# Interface edits in a minibinder against holo-[acyl-carrier-protein] synthase

The binder covers a sheet surface of bacterial holo-[acyl-carrier-protein] synthase, where isoleucines and serines lie beside charged residues from neighbouring helices. All structures and binding outcomes described here are computed, and none is measured.

Target sequence: MRRVCYNNTIMTVKGIGIDIAETKRFFPFSKDRENRFLVSNFSKGELDYCFSFHDPTEHLAGTFAAKEAVVKAIGNQKLLQSTIEIRREKSGMPSVWIANKKQKSIFISISHTKDIATSIAIQQK

Starting binder, 63 residues: GYEIAKAIPVEIRINGKWYPGELLLLKDGRIFVKPADKKIKMKPIELHLSKEARKIVLELFKQ

In silico complex, binder last:
Amino acid sequence: MRRVCYNNTIMTVKGIGIDIAETKRFFPFSKDRENRFLVSNFSKGELDYCFSFHDPTEHLAGTFAAKEAVVKAIGNQKLLQSTIEIRREKSGMPSVWIANKKQKSIFISISHTKDIATSIAIQQK
Amino acid sequence: GYEIAKAIPVEIRINGKWYPGELLLLKDGRIFVKPADKKIKMKPIELHLSKEARKIVLELFKQ
């Protein structure tokens, strides 16, 4: 575990998670919001966000990658990615929620192209 | 150019499977990730980090 200094506060990085997913794996799900995989793995809010786009494929891939990255960063082997909710603030900035509680010590970034979705998650403290 | 200044080991998940990988800080300041195993045919991927995430990641390189 590496200690970092950020904005006059000593930060301890407890974990890092990085997930990379090919977006094409999510194309079959993008055609049916009620698909069992989607309903089982995403929250209603996540699906509302992704399906607000004309083509939700990249956004589904990015959201899923973020959930997987968070699981790795936390390092709890019993934690399932389906219990993690990625919410988008009005600014567009993603935030991490578990059991309906915002995780202020987990930082994430999500990016995607037509081909690749990536996310990095960092657990602080 | 693609000139690496620093590299640190990480684990990365690619299509559901875990692999050893590296976070790369380039001399021009870009941050990439790639698998460590050269047999894995994947080009390094640039990470487009939020302002806050970038600050944290950069501190990891300053051991």

Target residues are always marked "target"; all others belong to the binder. Initially, the binder's first strand pairs with the backbone of target I18 and I20, a loop crosses target T118 and S111, and the helix reaches target F107 and V4. Each variant is made from, and compared with, the template, meaning the best design so far.

## E11→D + L49→M

The E11→D + L49→M variant has predicted binding on par with the template's. In the first strand, the shorter aspartate loses the salt bridge to target K72, while loop residue 49 only grazes the target before and after. The bridge appears dispensable here. Neither edit is kept.

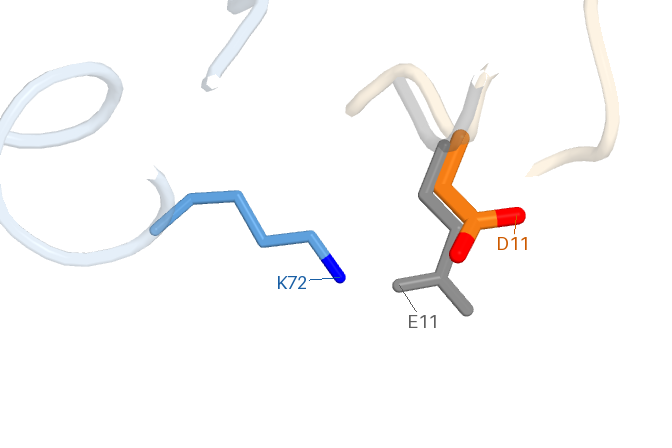
E11→D beside target K72, with the old side chain gray, the new one orange and target residues blue. These views use one predicted model apiece and draw its polar contacts as dashes; the discussion ignores those that don't recur across predictions.

## H48→K + K55→E

Variant H48→K + K55→E shows essentially no change in predicted affinity. Loop residue 48 still rests against target S111, and helix residue 55 against target Y6. Both partners are uncharged, which may explain the tolerance for altered charge. The template stays the same.

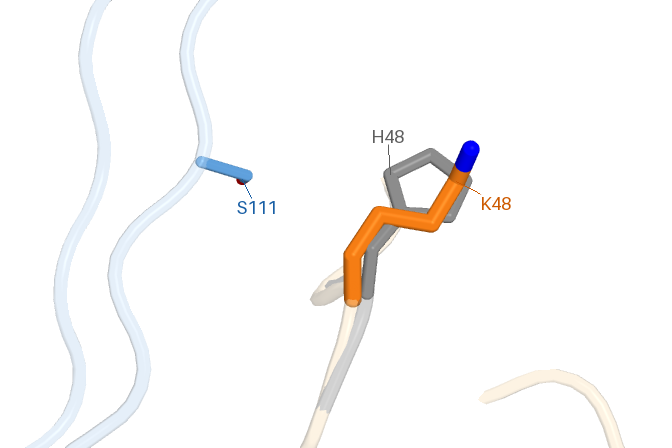
H48→K beside target S111.

## Q63→D

When Q63→D is introduced, predicted binding is left essentially unchanged. The terminal glutamine has no stable contact, whereas aspartate hydrogen-bonds through its backbone to target R2. A bond at a potentially mobile chain end may be worth little, and the edit is dropped.

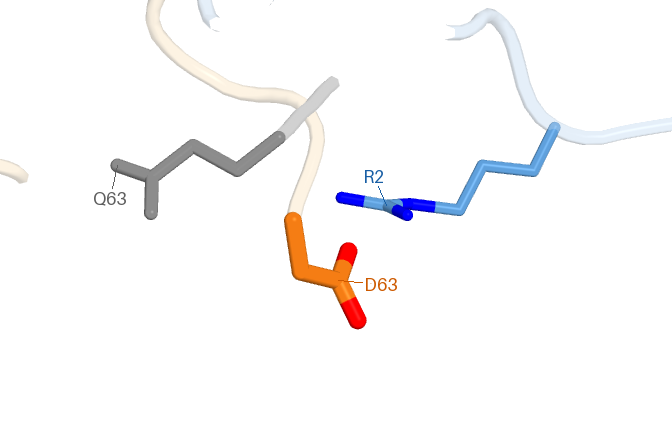
Q63→D beside target R2.

## L47→W

The predicted change in binding for L47→W is a decrease. The loop leucine lightly brushes target T118 and I120, and with tryptophan the binder cannot be placed reliably. The large ring may not fit against the sheet. L47 stays.

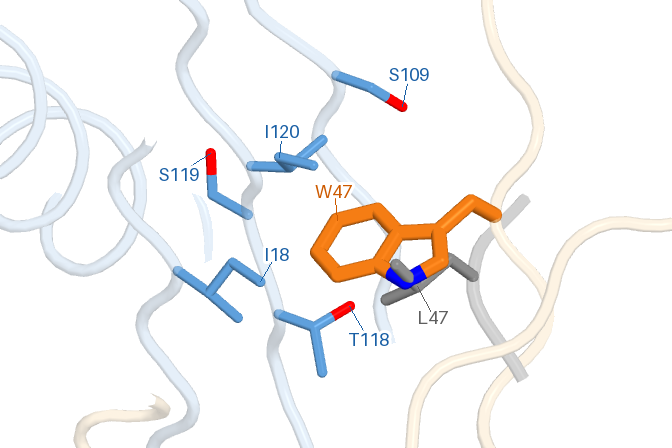
L47→W near target I18, S109, T118 and I120.

## V57→L

Variant V57→L behaves as an improved binder in the prediction. On the helix, valine scarcely reaches target I120 and I122, while the longer leucine sits against both. Better filling of this hydrophobic patch probably outweighs the lost contact of I56 with target I122 and the lost backbone hydrogen bond from L60 to target R2. This variant becomes the template.

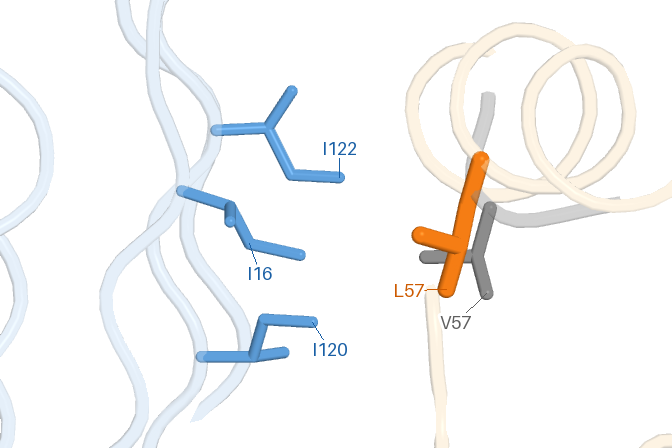
V57→L among target I16, I120 and I122.

## I12→Y + I56→T + K62→D

For I12→Y + I56→T + K62→D, predicted binding is much weaker than the template's. Beforehand, strand residue I12 meets target I18, helix residue I56 meets target M11 and F107, and K62 has no lasting contact. The variant has no dependable bound arrangement. A bulky tyrosine or a small polar threonine could each disturb hydrophobic packing, but their effects are not separated. All three edits are discarded.

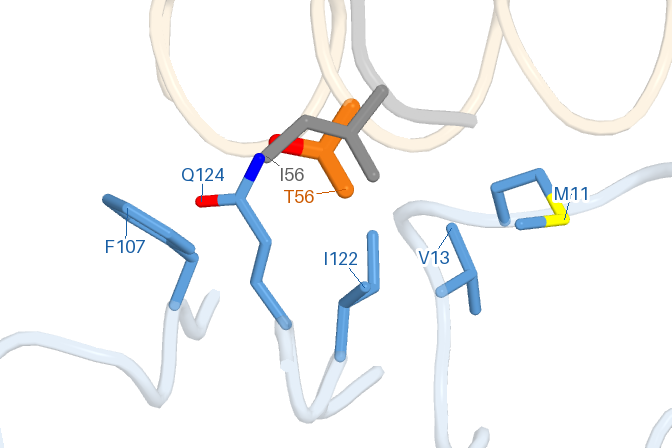
I56→T near target M11, V13, F107 and I122.

## R13→Q + E46→K

Variant R13→Q + E46→K shows a loss in predicted affinity. Glutamine preserves the strand pairing with target I18 and I20 but replaces the salt bridge to target E68 with a hydrogen bond. Loop residue 46 loses a marginal contact with target S111. The missing charge pair is a plausible cause, although either edit may contribute, and neither is kept.

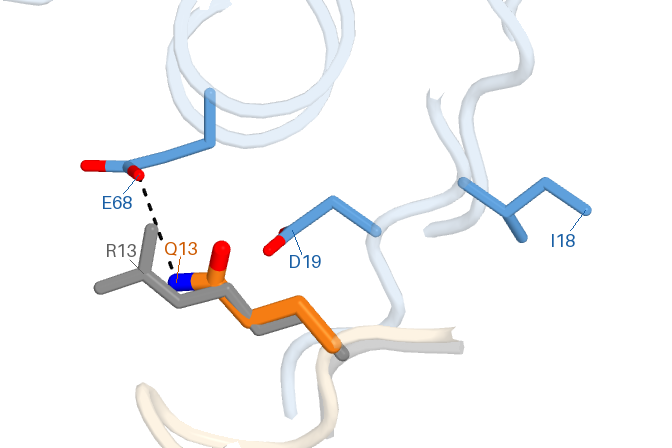
R13→Q near target I18, D19 and E68.

## I12→A + N15→K

When I12→A + N15→K is introduced, predicted binding is weakened. Alanine still meets target I18. In the loop, lysine gains a salt bridge to target E22 but gives up asparagine's hydrogen bonds to target R25 and the target E22 backbone. I14 and M42 also lose contact with target I20, and E52 with target F107, suggesting a looser interface overall. The template is retained.

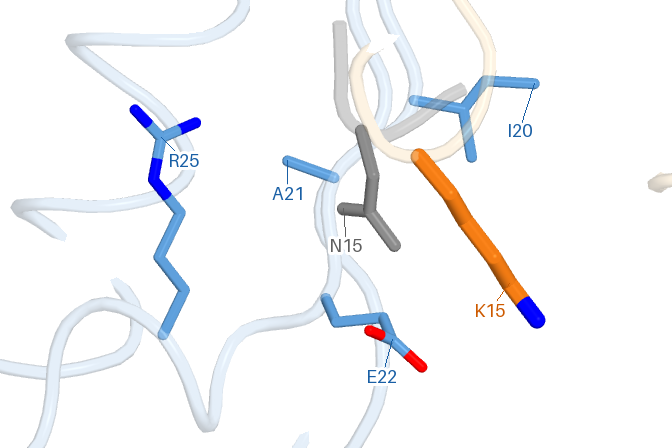
N15→K near target I20, E22 and R25.

## S50→T

For S50→T, computed binding decreases. This loop serine has no persistent contact in the current template, while threonine forms a backbone hydrogen bond to target S109. The contacts do not explain the loss, and the edit is not adopted.

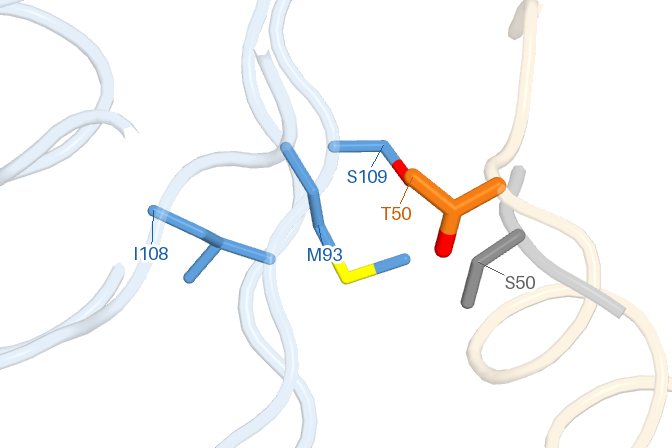
S50→T near target M93, I108 and S109.

## R13→N

Variant R13→N is modelled as a severely compromised binder. Asparagine keeps the strand pairing and the contact with target D19, but the salt bridge to target E68 disappears. This isolated edit suggests that arginine's reach and positive charge matter, consistent with the milder loss in the glutamine variant, which still reaches target E68. R13 stays.

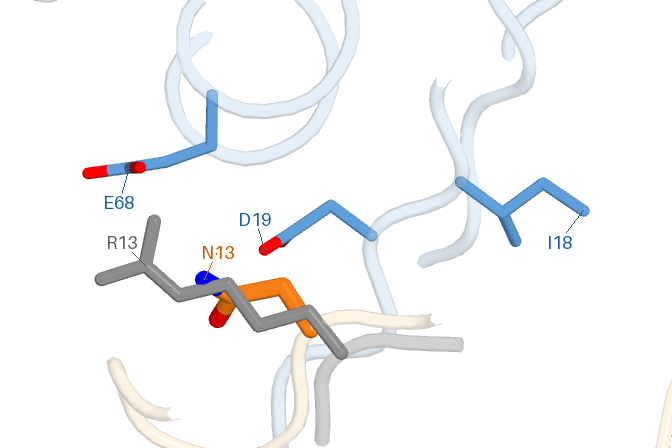
R13→N near target I18, D19 and E68.

## V33→R + I45→L

The V33→R + I45→L variant is predicted to bind far more weakly than the template. V33, in the third strand, lies against target I18, and loop residue I45 against target I20 and T118. No trustworthy placement emerges after the edits. Burying arginine among hydrophobic groups is probably costly, though leucine's different branching may also matter. Both edits are dropped.

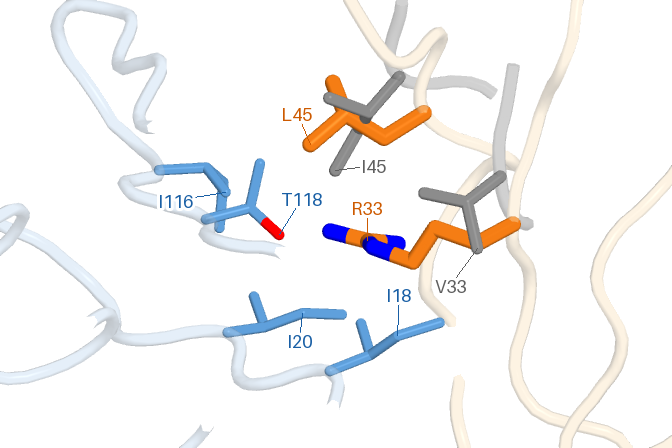
V33→R + I45→L near target I18, I20, I116 and T118.

## I12→V + A53→L

Variant I12→V + A53→L shows a gain in predicted affinity. On the helix, alanine only skims target F107 and I122, whereas leucine engages both, along with target I108 and S109. V12 keeps the contact with target I18 and adds target I20. Elsewhere, R13 gains a salt bridge to target D19, and I56 regains target I122. Fuller hydrophobic coverage is a likely explanation, although neither edit is isolated. Both enter the template.

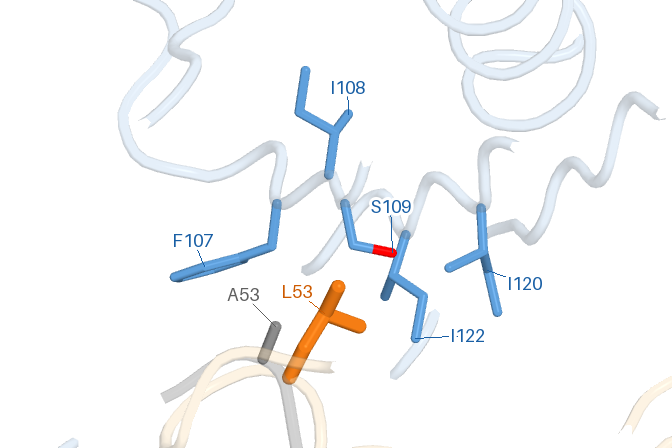
A53→L among target F107, I108, S109, I120 and I122.

## L23→K + K55→E

When L23→K + K55→E is introduced, predicted binding is greatly weakened. In the second strand, lysine takes over leucine's contact with target I18, bringing a charge to a hydrophobic surface, and L47 loses contact with target I120. E55 and E52 gain contact with target Y6. Because K55→E is tolerated in an earlier pairing, L23→K is the likelier cause. Neither is kept.

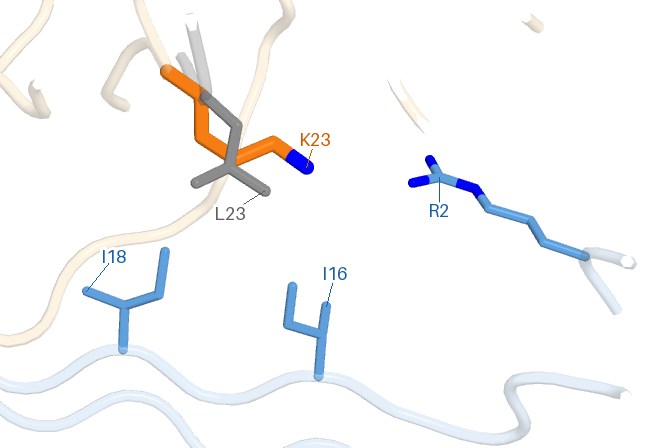
L23→K near target R2, I16 and I18.

## E11→M + K55→S + E59→F

The expected effect of E11→M + K55→S + E59→F is a decrease in binding. Methionine loses the salt bridge to target K72, and R13 loses its bridge to target D19. Residue 55 has no stable contact either way, while phenylalanine on the helix keeps target V4 and adds target R2. The cause is uncertain, since the E11→D variant loses the bridge to target K72 without evident cost. The template is unchanged.

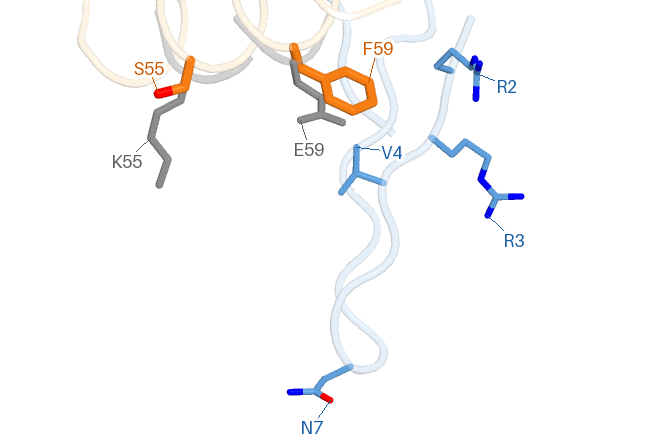
E59→F + K55→S near target R2, R3, V4 and N7.

## I14→V + I45→V + L57→F

Variant I14→V + I45→V + L57→F behaves as a much poorer binder in the prediction. Both shorter valines draw back from target I20, and N15 loses a hydrogen bond to target E22. Phenylalanine retains leucine's contacts with target I120 and I122. Thinner packing around target I20, crowding by the ring, or both could be responsible. The edits are discarded.

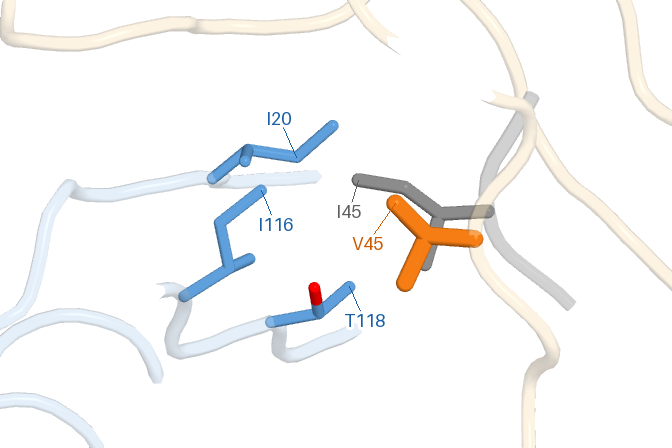
I45→V near target I20, I116 and T118.

## E11→Y + L47→H

With E11→Y + L47→H, predicted binding is far weaker than the template's. E11 originally pairs with target K72 and L47 lies against target I120, but the variant's placement is too uncertain to assign contacts. Together with L47→W, this suggests that rings suit position 47 poorly, although tyrosine may share the blame. Neither edit is kept.

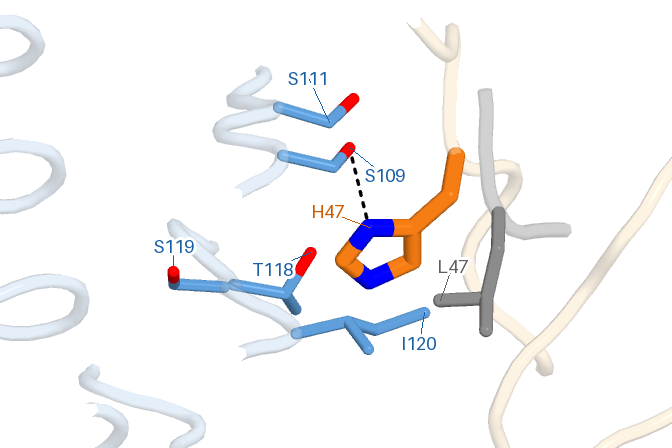
L47→H near target S109, S111, T118 and I120.

## V12→I + N15→D + L53→A

Variant V12→I + N15→D + L53→A shows a large loss in predicted affinity. The reversions at 12 and 53 undo an earlier gain, reducing contact with target I20, F107 and I122. Aspartate forms a salt bridge to target R25 but also puts a negative charge beside target E22, to which asparagine hydrogen-bonds. Repulsion may therefore compound the lost packing. The template is retained.

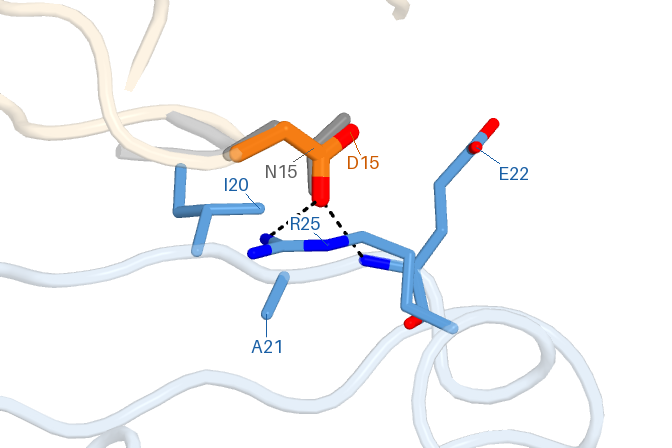
N15→D near target I20, E22 and R25.

## W18→D + K43→D + S50→T

When W18→D + K43→D + S50→T is introduced, predicted binding is improved. In the second strand, tryptophan simply leans on target K72, whereas aspartate adds a salt bridge. Loop residue 43 has no stable contact before or after. Unlike the template's serine, T50 hydrogen-bonds to target S109 through both backbone and side chain.

The gain comes despite R13 losing its bridge to target D19, and I14 and N15 losing contacts with target I20. Since S50→T alone is unfavorable in an earlier template, the new charge pair is a plausible contributor, but threonine may act differently here and no edit can be credited alone. All three are carried forward.

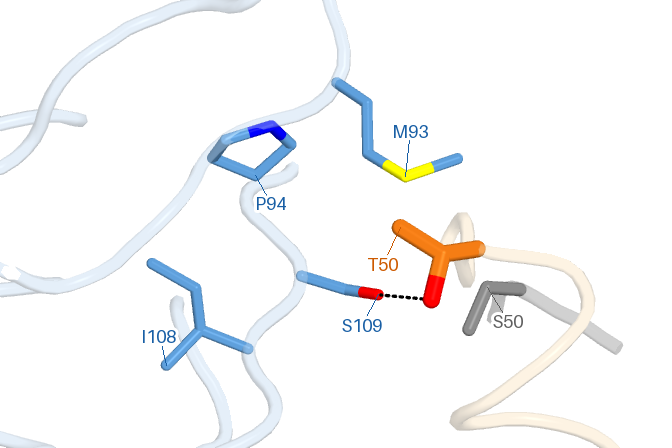
S50→T near target M93, P94, I108 and S109.

## L23→I + H48→L + L60→E

For L23→I + H48→L + L60→E, computed binding decreases. Residue 23 keeps target I18 but loses target I120, and residue 48 trades its backbone hydrogen bond to target S111 for simple contact. Near the helix end, L60 touches target R2, V4 and V13, while glutamate retains only target V13. Each loss could contribute, and the template stands.

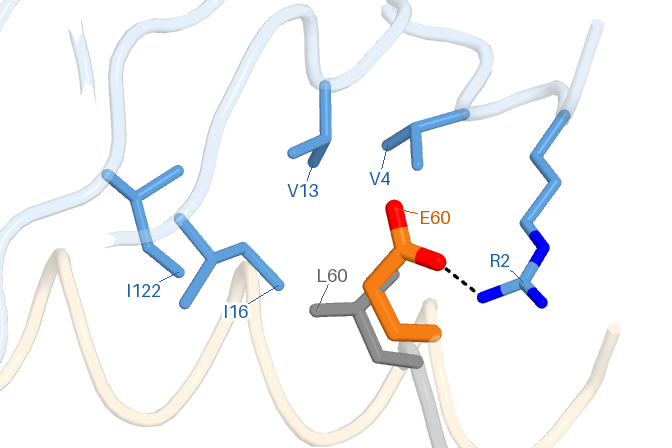
L60→E near target R2, V4, V13, I16 and I122.

## The resulting design

The best design carries I12→V + W18→D + K43→D + S50→T + A53→L + V57→L. It is predicted to bind far better than the starting binder, and its interface is modelled with confidence.

Final sequence: GYEIAKAIPVEVRINGKDYPGELLLLKDGRIFVKPADKKIKMDPIELHLTKELRKILLELFKQ

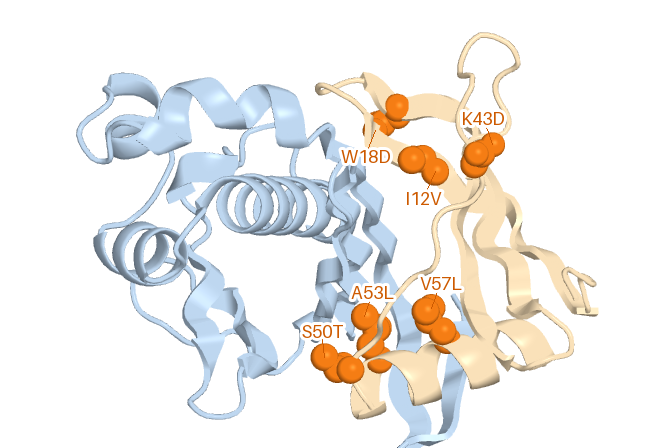
The final complex, with the target pale blue, the binder pale orange and side chains that differ from the start as orange spheres.

## What this target wants from a binder

The predictions favor close aliphatic packing across the target's sheet. V10, V12, L23 and V33 cover target I18, while V12, P35, M42 and I45 surround target I20, and L47 meets target I120. On the helix, leucines at 53 and 57 join I56 over target F107, I120 and I122, and L60 reaches target V4 and V13. Only the benefit of L57 is shown by a single edit.

Around this core, the predictions favor backbone pairing with target I18 and I20, and an arginine at 13 that reaches target E68. The best design also offers acidic residues at 11 and 18 to target K72, and keeps a neutral asparagine at 15 near the oppositely charged target E22 and R25. Threonine at 50 bonds to target S109, but is supported only in combination.

The predictions argue against shorter neutral residues at 13 and rings at 47. Less directly, combined edits disfavor charges at 15, 23, 33 and 60, and smaller side chains at 14, 45 and 56. An added hydrogen bond or salt bridge does not reliably improve predicted binding, so preserving the hydrophobic fit and R13 comes first.